# Substitutions in a nanobody against an archaeal Roadblock/LAMTOR2 protein

The target is a Roadblock/LAMTOR2 domain-containing protein, or one domain of it, from a Thermoplasmatota archaeon: MEAIALTSKNGVPIASYMEREEENESFSTLSATIFGASEVIFSGFEKKNPNLVMGDSDDTVLLIRELGTNAVLSMLGDAEHKEELIDKIDEMVSEIDILQKASEIKEVLKK

The starting binder is a 113-residue nanobody: QVQLQESGGGLVQPGGSLRLSCAASGTNVRYSFLGWYRQAPGKERELVASIISNGTTNYAESVEGRFTISRDNVKNTLYLQMNSLKPEDTAMYYCRDFIFMSWGQGTQVTVSS

Predicted complex (target, then binder):
């Protein structure tokens, strides 16, 4: 796994993990922007909000998952492990969503 | 993997102060979503304070104004400065990473007259 970021939909960086720390701000911001653009597309066709946006290349997969109504979780990793990464991001979103429902981190994610 | 190790707990009189430390490895505290929890005997763990990547902090109502969460990006360490301690603050204190759901082992704080 090459990168993970949790970012508010308003562009507030919450957390990130990556070896290339110089890419931190751009990965977080662009991931939130990509997800926001997908929301506009789905809304324009009067569809439910997207849950997952995926970029898939020969060697790399980008996964961007909605977390609650106010944040996205993004992950960049090896395409060889795509199915495992999809399962992992779903698990992480589920666990963080439980904490949000318990109001432990609700105010952080509202921003 | 993220590893967290708390220290700095101890016995202190009411009104006293302590600073807890959480040394982190496998993560950079500058970019992490981290927090302090506490658990008194017979009670559930409760969130005390949290900090996100941009430095924004959040506190439980019971400790606001008395406790300060902070980090040292050079030492890769999270802190909890606890002032004006009360017997009700007696608990095991834990450091947590909210992305990987990692916990430290805990450090005991005892506030007694």
């Amino acid at each position: 796994m090459e990168a993970i970021a949790l970012t508010s939909k308003n562009g507030v960086p919450i957390a990130s993990y990556m070896e290339r720390e110089e890419e931190n701000e751009s990965f977080s911001t662009l991931s939130a922007t990509i997800f926001g653009a997908s929301e506009v597309i789905f809304s324009g066709f009067e569809k439910k909000n997207p849950n997952l946006v995926m970029g898939d290349s020969d060697d790399t997969v980008l996964l961007i998952r909605e977390l609650g109504t106010n944040a996205v979780l993004s992950m960049l990793g090896d395409a060889e492990h795509k199915e495992e990464l999809i399962d992992k991001i779903d698990e992480m979103v589920s666990e963080i969503d439980i904490l949000q429902k318990a109001s432990e981190i609700k105010e952080v994610l509202k921003k | 993997q993220v590893q967290l190790q708390e220290s700095g707990g101890g016995l202190v009189q009411p009104g006293g102060s302590l600073r807890l430390s959480c040394a982190a490895s496998g993560t950079n505290v500058r970019y992490s979503f981290l927090g302090w929890y506490r658990q008194a005997p017979g009670k559930e763990r409760e969130l005390v304070a949290s900090i996100i990547s941009n430095g924004t902090t959040n506190y439980a109502e019971s400790v606001e104004g008395r406790f300060t969460i902070s980090r040292d990006n050079v030492k890769n360490t999270l802190y909890l400065q606890m002032n004006s301690l009360k017997p009700e603050d007696t608990a095991m204190y834990y450091c947590r990473d909210f992305i990987f759901m990692s916990w430290g082992q805990g450090t005991q704080v005892t506030v007694s007259s």

The site on the target comprises strand residues, including Leu6 and Ile14 through Tyr17, and helical residues, including Glu21, Ile96, Leu99, Ile105 and Val108. The nanobody's three binding loops, CDR1 to CDR3, cover it with some help from the framework. Numbering is sequential along each chain, rather than by an antibody scheme.

Every structure and binding outcome here is computed, and none is measured. Each round makes substitutions in the incumbent, the best binder so far, and compares the variant with it.

## Round 1: Thr27 to Asp, Ser53 to Arg, Arg96 to Tyr

The binder carrying Thr27 to Asp, Ser53 to Arg and Arg96 to Tyr is predicted to underperform the incumbent by far, and it finds no reliable binding mode. Ser53 in CDR2 normally pairs its backbone with the target's Ile14, where a long arginine may not fit. Thr27 only grazes target Tyr17 and Arg96 rests on target Leu99, but any of these changes could contribute.

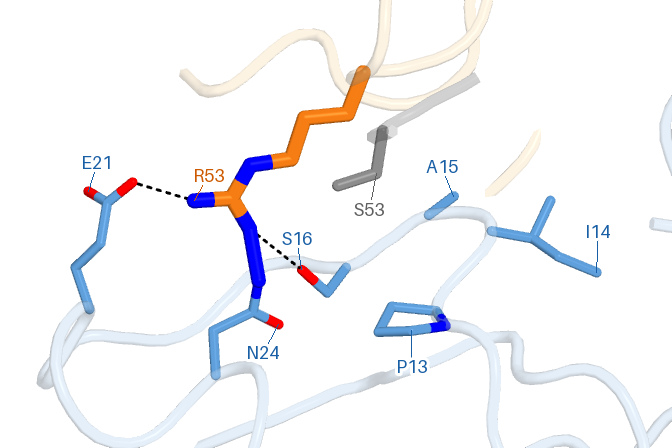
Ser53 to Arg near target Pro13, Ile14 and Ala15, with the old side chain gray, the new one orange and target residues blue. These views use one predicted model apiece and draw its polar contacts as dashes; the text follows the consensus of the predictions, so the two can differ.

## Round 2: Ile52 to Thr, Asn54 to Thr

CDR2 is changed by Ile52 to Thr and Asn54 to Thr, with no net effect on predicted binding. Threonine, β-branched like isoleucine, keeps position 52 against target Ile14 and Val108, while Thr54 settles onto target Pro13. The incumbent stays.

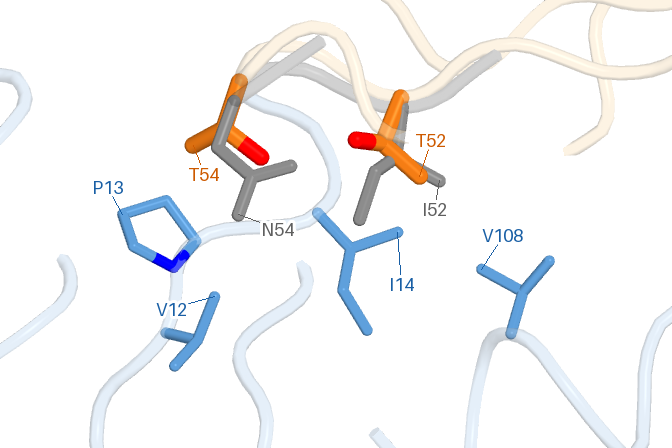
Ile52 to Thr and Asn54 to Thr with target Val12, Pro13, Ile14 and Val108.

## Round 3: Tyr31 to Arg, Phe98 to Leu

When Tyr31 to Arg and Phe98 to Leu are introduced, predicted binding is greatly weakened. In the incumbent, Tyr31 of CDR1 lies against target Glu21 and Asn24, and Phe98 of CDR3 against target Leu99 and Ile105. The variant cannot be placed with confidence, so contacts cannot explain the loss.

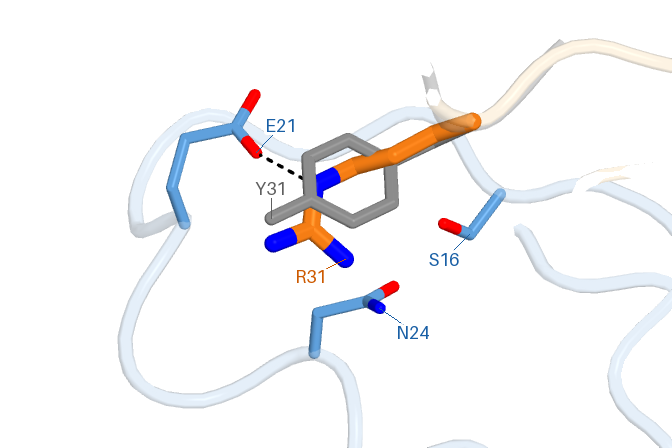
Tyr31 to Arg with target Ser16, Glu21 and Asn24.

## Round 4: Asn28 to Lys, Ile99 to Val

Introducing Asn28 to Lys and Ile99 to Val is expected to raise binding. In CDR1, Lys28 turns a hydrogen bond with target Glu21 into a salt bridge. In CDR3, the shorter Val99 keeps target Leu6 and exchanges Ala15 for Tyr17. Charge pairing, a better fit or both may be responsible, and the variant becomes the incumbent.

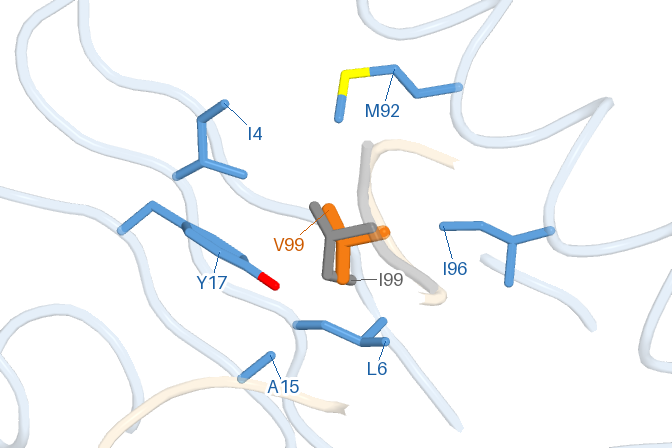
Ile99 to Val among target residues including Leu6, Ala15 and Tyr17.

## Round 5: Ser32 to Ala, Thr56 to Ser, Phe100 to Leu

Applied to the incumbent, Ser32 to Ala, Thr56 to Ser and Phe100 to Leu favor predicted binding. Ala32 and Leu100 both remain against target Tyr17, though Leu100 gives up the phenylalanine's contacts with target Ile4 and Met92. Ser56 brushes target Lys111. The binder's Phe33 gains a backbone hydrogen bond to Tyr17, suggesting that smaller side chains let the loops seat better. All three substitutions are carried forward.

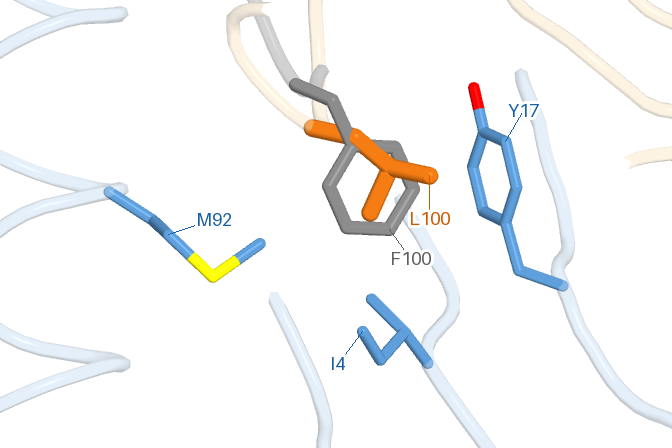
Phe100 to Leu with target Ile4, Tyr17 and Met92.

## Round 6: Ser53 to Thr, Asp97 to Gly

Ser53 to Thr with Asp97 to Gly probably impairs binding severely, and no convincing complex is predicted. Glycine removes the side chain through which Asp97 of CDR3 can hydrogen-bond to target Tyr17, and it may loosen the loop. Threonine's extra methyl could also crowd the backbone pairing with target Ile14.

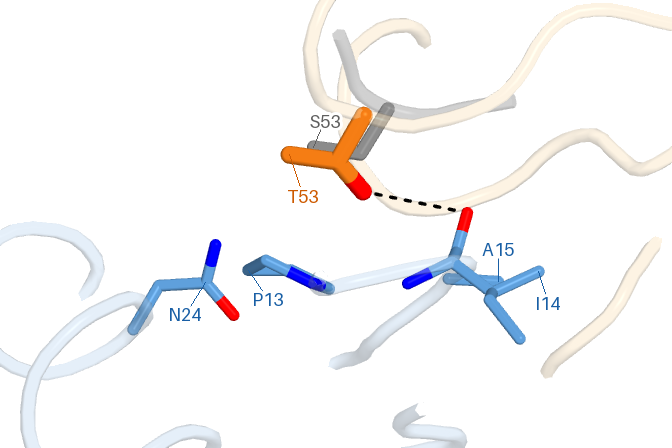
Ser53 to Thr with target Pro13, Ile14, Ala15 and Asn24.

## Round 7: Phe33 to Trp, Ile52 to Phe, Leu100 to Ile

With Phe33 to Trp, Ile52 to Phe and Leu100 to Ile, the binder falls far below the incumbent in predicted binding. Trp33 reaches target Ile96 and Leu109 but loses Ile105, while Phe52 and Ile100 keep their partners. The contacts show no clear cause, although two enlarged side chains sharing target Ile14 and Val108 may overfill the space.

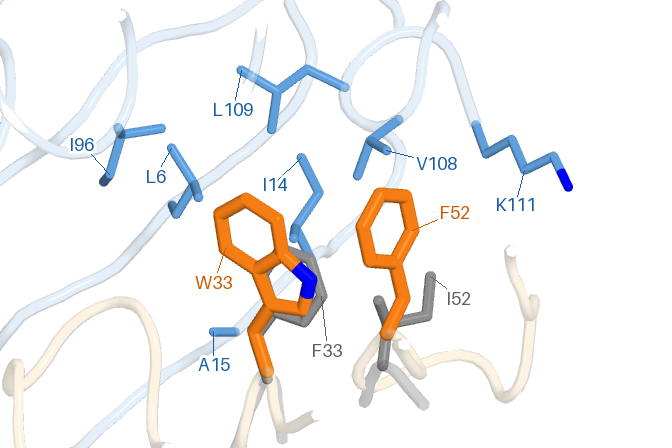
Phe33 to Trp and Ile52 to Phe among target residues including Ile14, Ile96, Val108 and Leu109.

## Round 8: Thr27 to Ile, Phe98 to Leu

The binder is changed by Thr27 to Ile and Phe98 to Leu, and predicted binding is enhanced. Ile27 offers target Tyr17 a more hydrophobic surface, which may help. Leu98 keeps target Leu99 but releases Ile105. Elsewhere, the binder's Asn58 meets target Val108 and its framework Tyr37 leaves target Glu104. Both substitutions enter the incumbent, so Leu98 is acceptable here despite round 3.

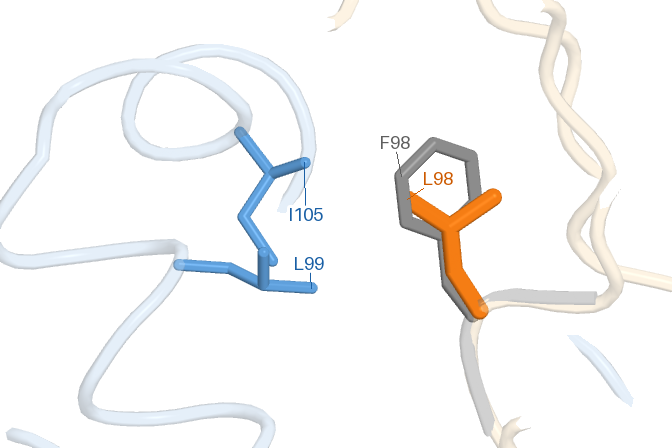
Phe98 to Leu with target Leu99 and Ile105.

## Round 9: Asp97 to Leu, Leu100 to Phe

When Asp97 to Leu and Leu100 to Phe are introduced, predicted binding drops sharply and the binder's placement becomes uncertain. Both positions previously touch target Tyr17. Since earlier incumbents accommodate Phe100, the likelier cause is Leu97, whose side chain cannot hydrogen-bond to the tyrosine.

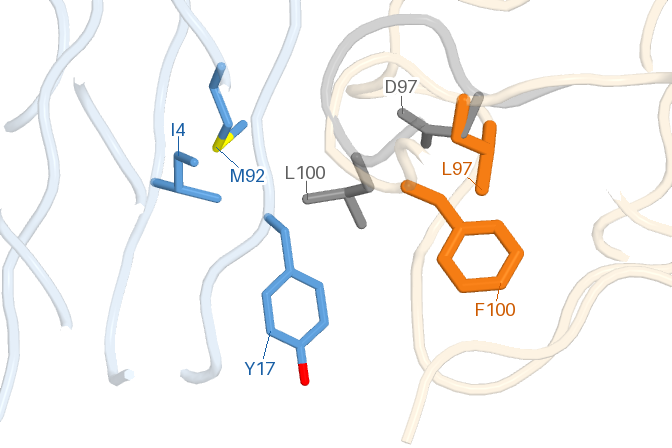
Asp97 to Leu and Leu100 to Phe with target Ile4, Tyr17 and Met92.

## Round 10: Ile52 to Leu, Val99 to Trp

Introducing Ile52 to Leu and Val99 to Trp is expected to lower binding greatly, leaving no dependable model of the complex. Val99 sits against target Leu6 and Tyr17, where an indole ring may be too large. Leucine also changes the shape presented to target Ile14 and Val108.

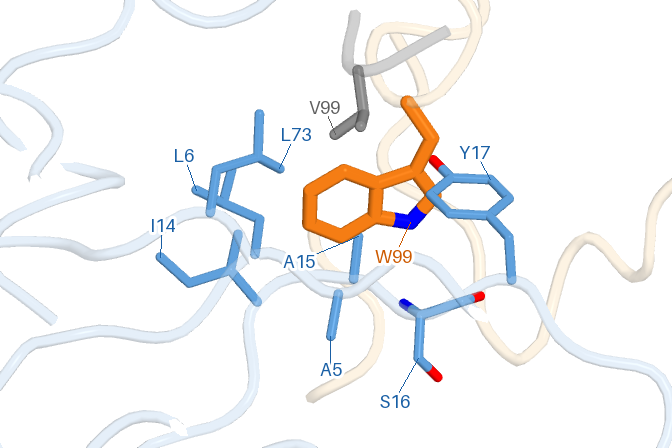
Val99 to Trp, laid onto the earlier design's pose, near target Leu6, Ala15 and Tyr17.

## Round 11: Ile52 to Thr, Val99 to Ile

Applied together, Ile52 to Thr and Val99 to Ile disfavor predicted binding. Thr52 keeps its partners and Ile99 adds target Ile96, but the binder's Phe33 loses target Leu6 and its Asn58 loses target Val108. Read alongside rounds 2 and 4, this suggests that the extra carbon at position 99 displaces neighboring residues.

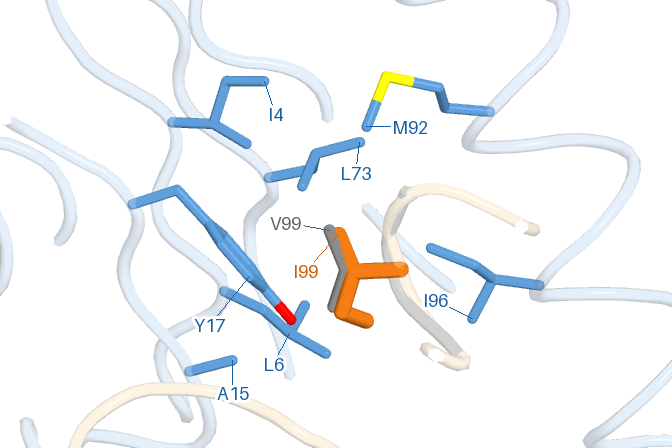
Val99 to Ile among target residues including Leu6, Tyr17 and Ile96.

## Round 12: Phe33 to Met, Val99 to Gln

Phe33 to Met with Val99 to Gln probably impairs binding heavily, and the prediction settles on no trustworthy pose. Methionine removes the ring spanning target Leu6, Ile14, Ile105 and Val108. Glutamine brings a polar amide to the same hydrophobic patch, where burying it may be costly.

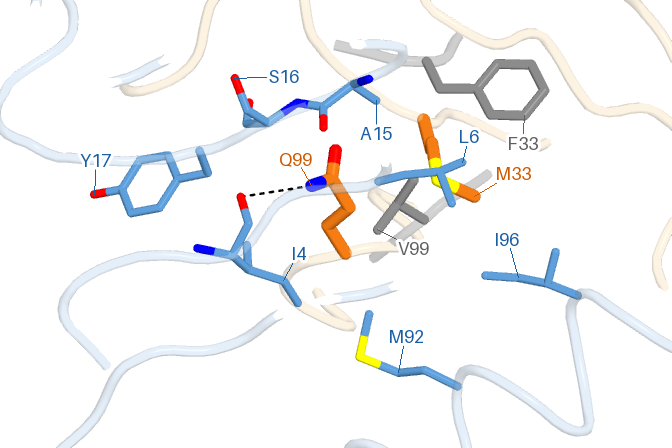
Phe33 to Met and Val99 to Gln near target Leu6, Ala15, Tyr17 and Ile96.

## Round 13: Tyr31 to Asn, Val99 to Leu, Leu100 to Met

The variant carrying Tyr31 to Asn, Val99 to Leu and Leu100 to Met is predicted to bind far less well than the incumbent. Asn31 preserves the hydrogen bonds to target Ser16 and Glu21 but loses the ring's packing on Glu21 and Asn24. Leu99 shifts from target Leu6 toward Leu73 and Met92, and Met100 extends to target Ile4. These new contacts apparently fail to offset the lost ones.

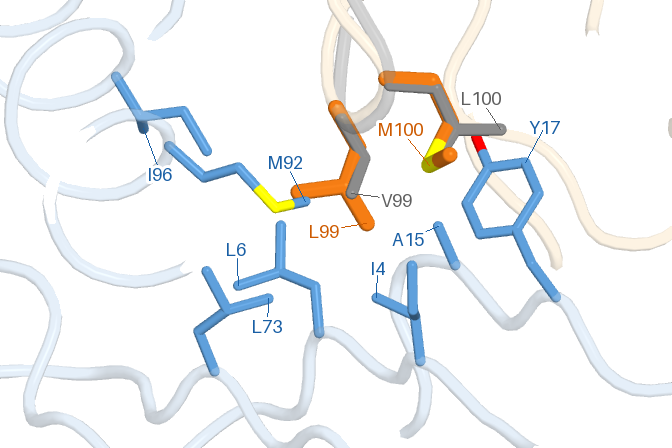
Val99 to Leu and Leu100 to Met near target Ile4, Leu6, Tyr17, Leu73 and Met92.

## Round 14: Ser50 to Thr, Asn58 to His, Asp97 to Glu

The binder is changed by Ser50 to Thr, Asn58 to His and Asp97 to Glu, and predicted binding suffers. Thr50 still only skims target Val108, His58 adds target Glu107, and Glu97 keeps the hydrogen bond to target Tyr17. The binder's Ile52 loses Val108, perhaps crowded by its enlarged CDR2 neighbors.

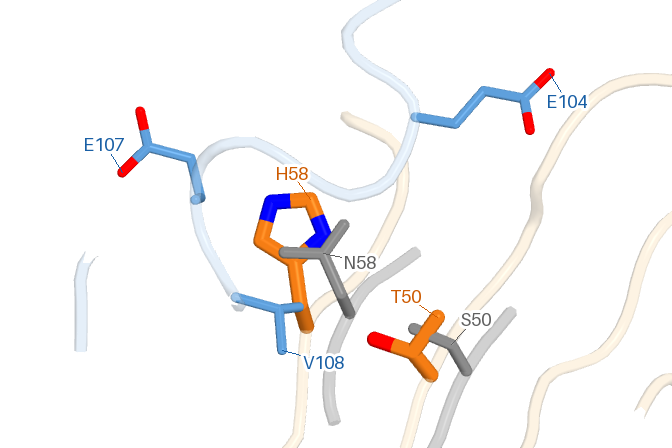
Ser50 to Thr and Asn58 to His with target Glu104, Glu107 and Val108.

## Round 15: Tyr31 to Arg, Phe33 to Met

When Tyr31 to Arg and Phe33 to Met are introduced, predicted binding is essentially unchanged, and the incumbent stays. Arg31 keeps the backbone pairing with target Ser16 and forms a salt bridge with Glu21. Met33 retains target Leu6 and the backbone hydrogen bond to Tyr17 but loses the ring's other partners. The salt bridge may compensate. Neither substitution is always harmful, then, which points toward Gln99 as the problem in round 12.

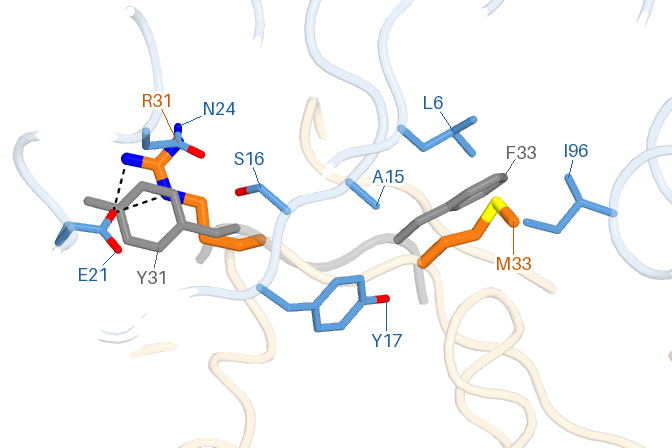
Tyr31 to Arg and Phe33 to Met near target Leu6, Ser16, Tyr17 and Glu21.

## Round 16: Lys28 to Asn, Ser56 to Asp

Introducing Lys28 to Asn and Ser56 to Asp is expected to leave binding intact. The salt bridge to target Glu21 reverts to a hydrogen bond, while Asp56 forms a new one with target Lys111. The two changes may cancel, and neither is kept.

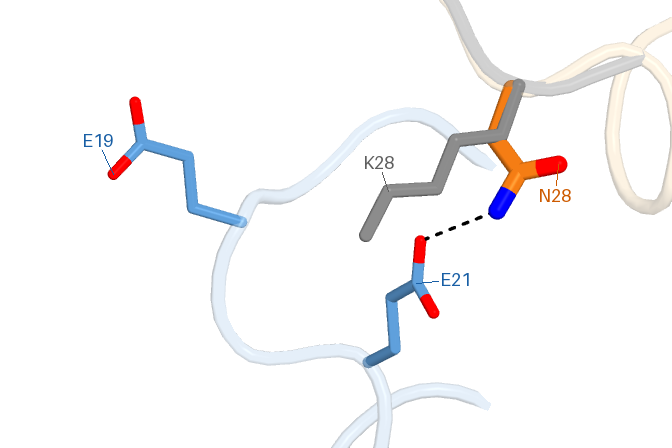
Lys28 to Asn with target Glu19 and Glu21.

## Round 17: Lys28 to Phe, Ile52 to Leu

Applied to the incumbent, Lys28 to Phe and Ile52 to Leu strongly disfavor predicted binding. Phe28 cannot pair with the charge of target Glu21 and only grazes it. Leu52 keeps target Ile14 and Val108, but the binder's Phe33 loses the former and its Asn58 the latter. Both lost polarity and altered packing may contribute.

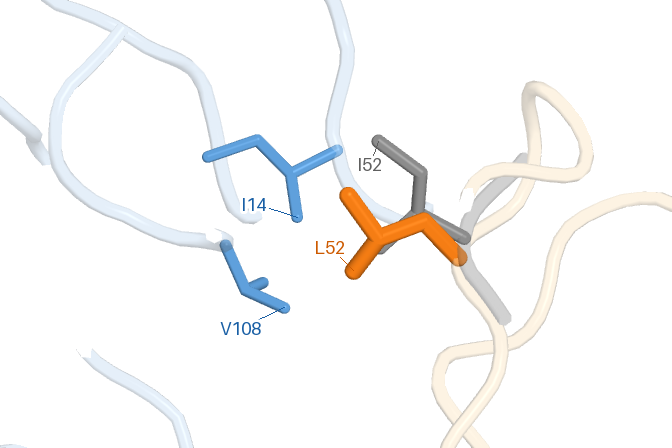
Ile52 to Leu with target Ile14 and Val108.

## The resulting design

The best design comes from round 8 and carries Ile27, Lys28, Ala32, Ser56, Leu98, Val99 and Leu100. It has a confidently modeled interface and is predicted to bind far better than the starting nanobody.

Its sequence is: QVQLQESGGGLVQPGGSLRLSCAASGIKVRYAFLGWYRQAPGKERELVASIISNGSTNYAESVEGRFTISRDNVKNTLYLQMNSLKPEDTAMYYCRDLVLMSWGQGTQVTVSS

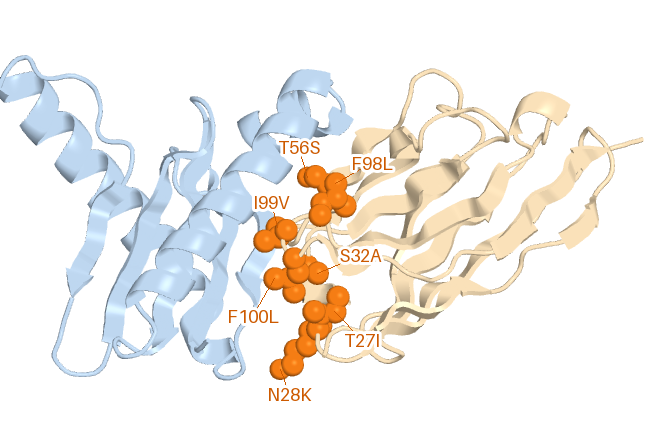
The whole final complex, with the target pale blue, the binder pale orange and side chains that differ from the start as orange spheres.

## What the target asks of a binder

Because the substitutions come in groups, preferences at single positions are inferences. The predictions favor a binder whose residues 31 and 53 pair their backbones with target Ser16 and Ile14. Around target Tyr17 they favor the aliphatic Ile27, Ala32, Val99 and Leu100, together with a hydrogen-bonding Asp97.

On the target's hydrophobic patch, the predictions favor fit over bulk: Phe33 across Leu6, Ile14, Ile105 and Val108, a β-branched Ile52 beside it, and Leu98 against target Leu99. Target Glu21 suits hydrogen-bond donors or positive charges at binder positions 28 and 31, and target Lys111 accepts serine or aspartate at 56.

The changes to avoid are those found only in variants with weaker predicted binding, chiefly leucine or phenylalanine at 52, replacing Ser53 or Asp97, phenylalanine at 28, tryptophan at 33, and enlarging Val99.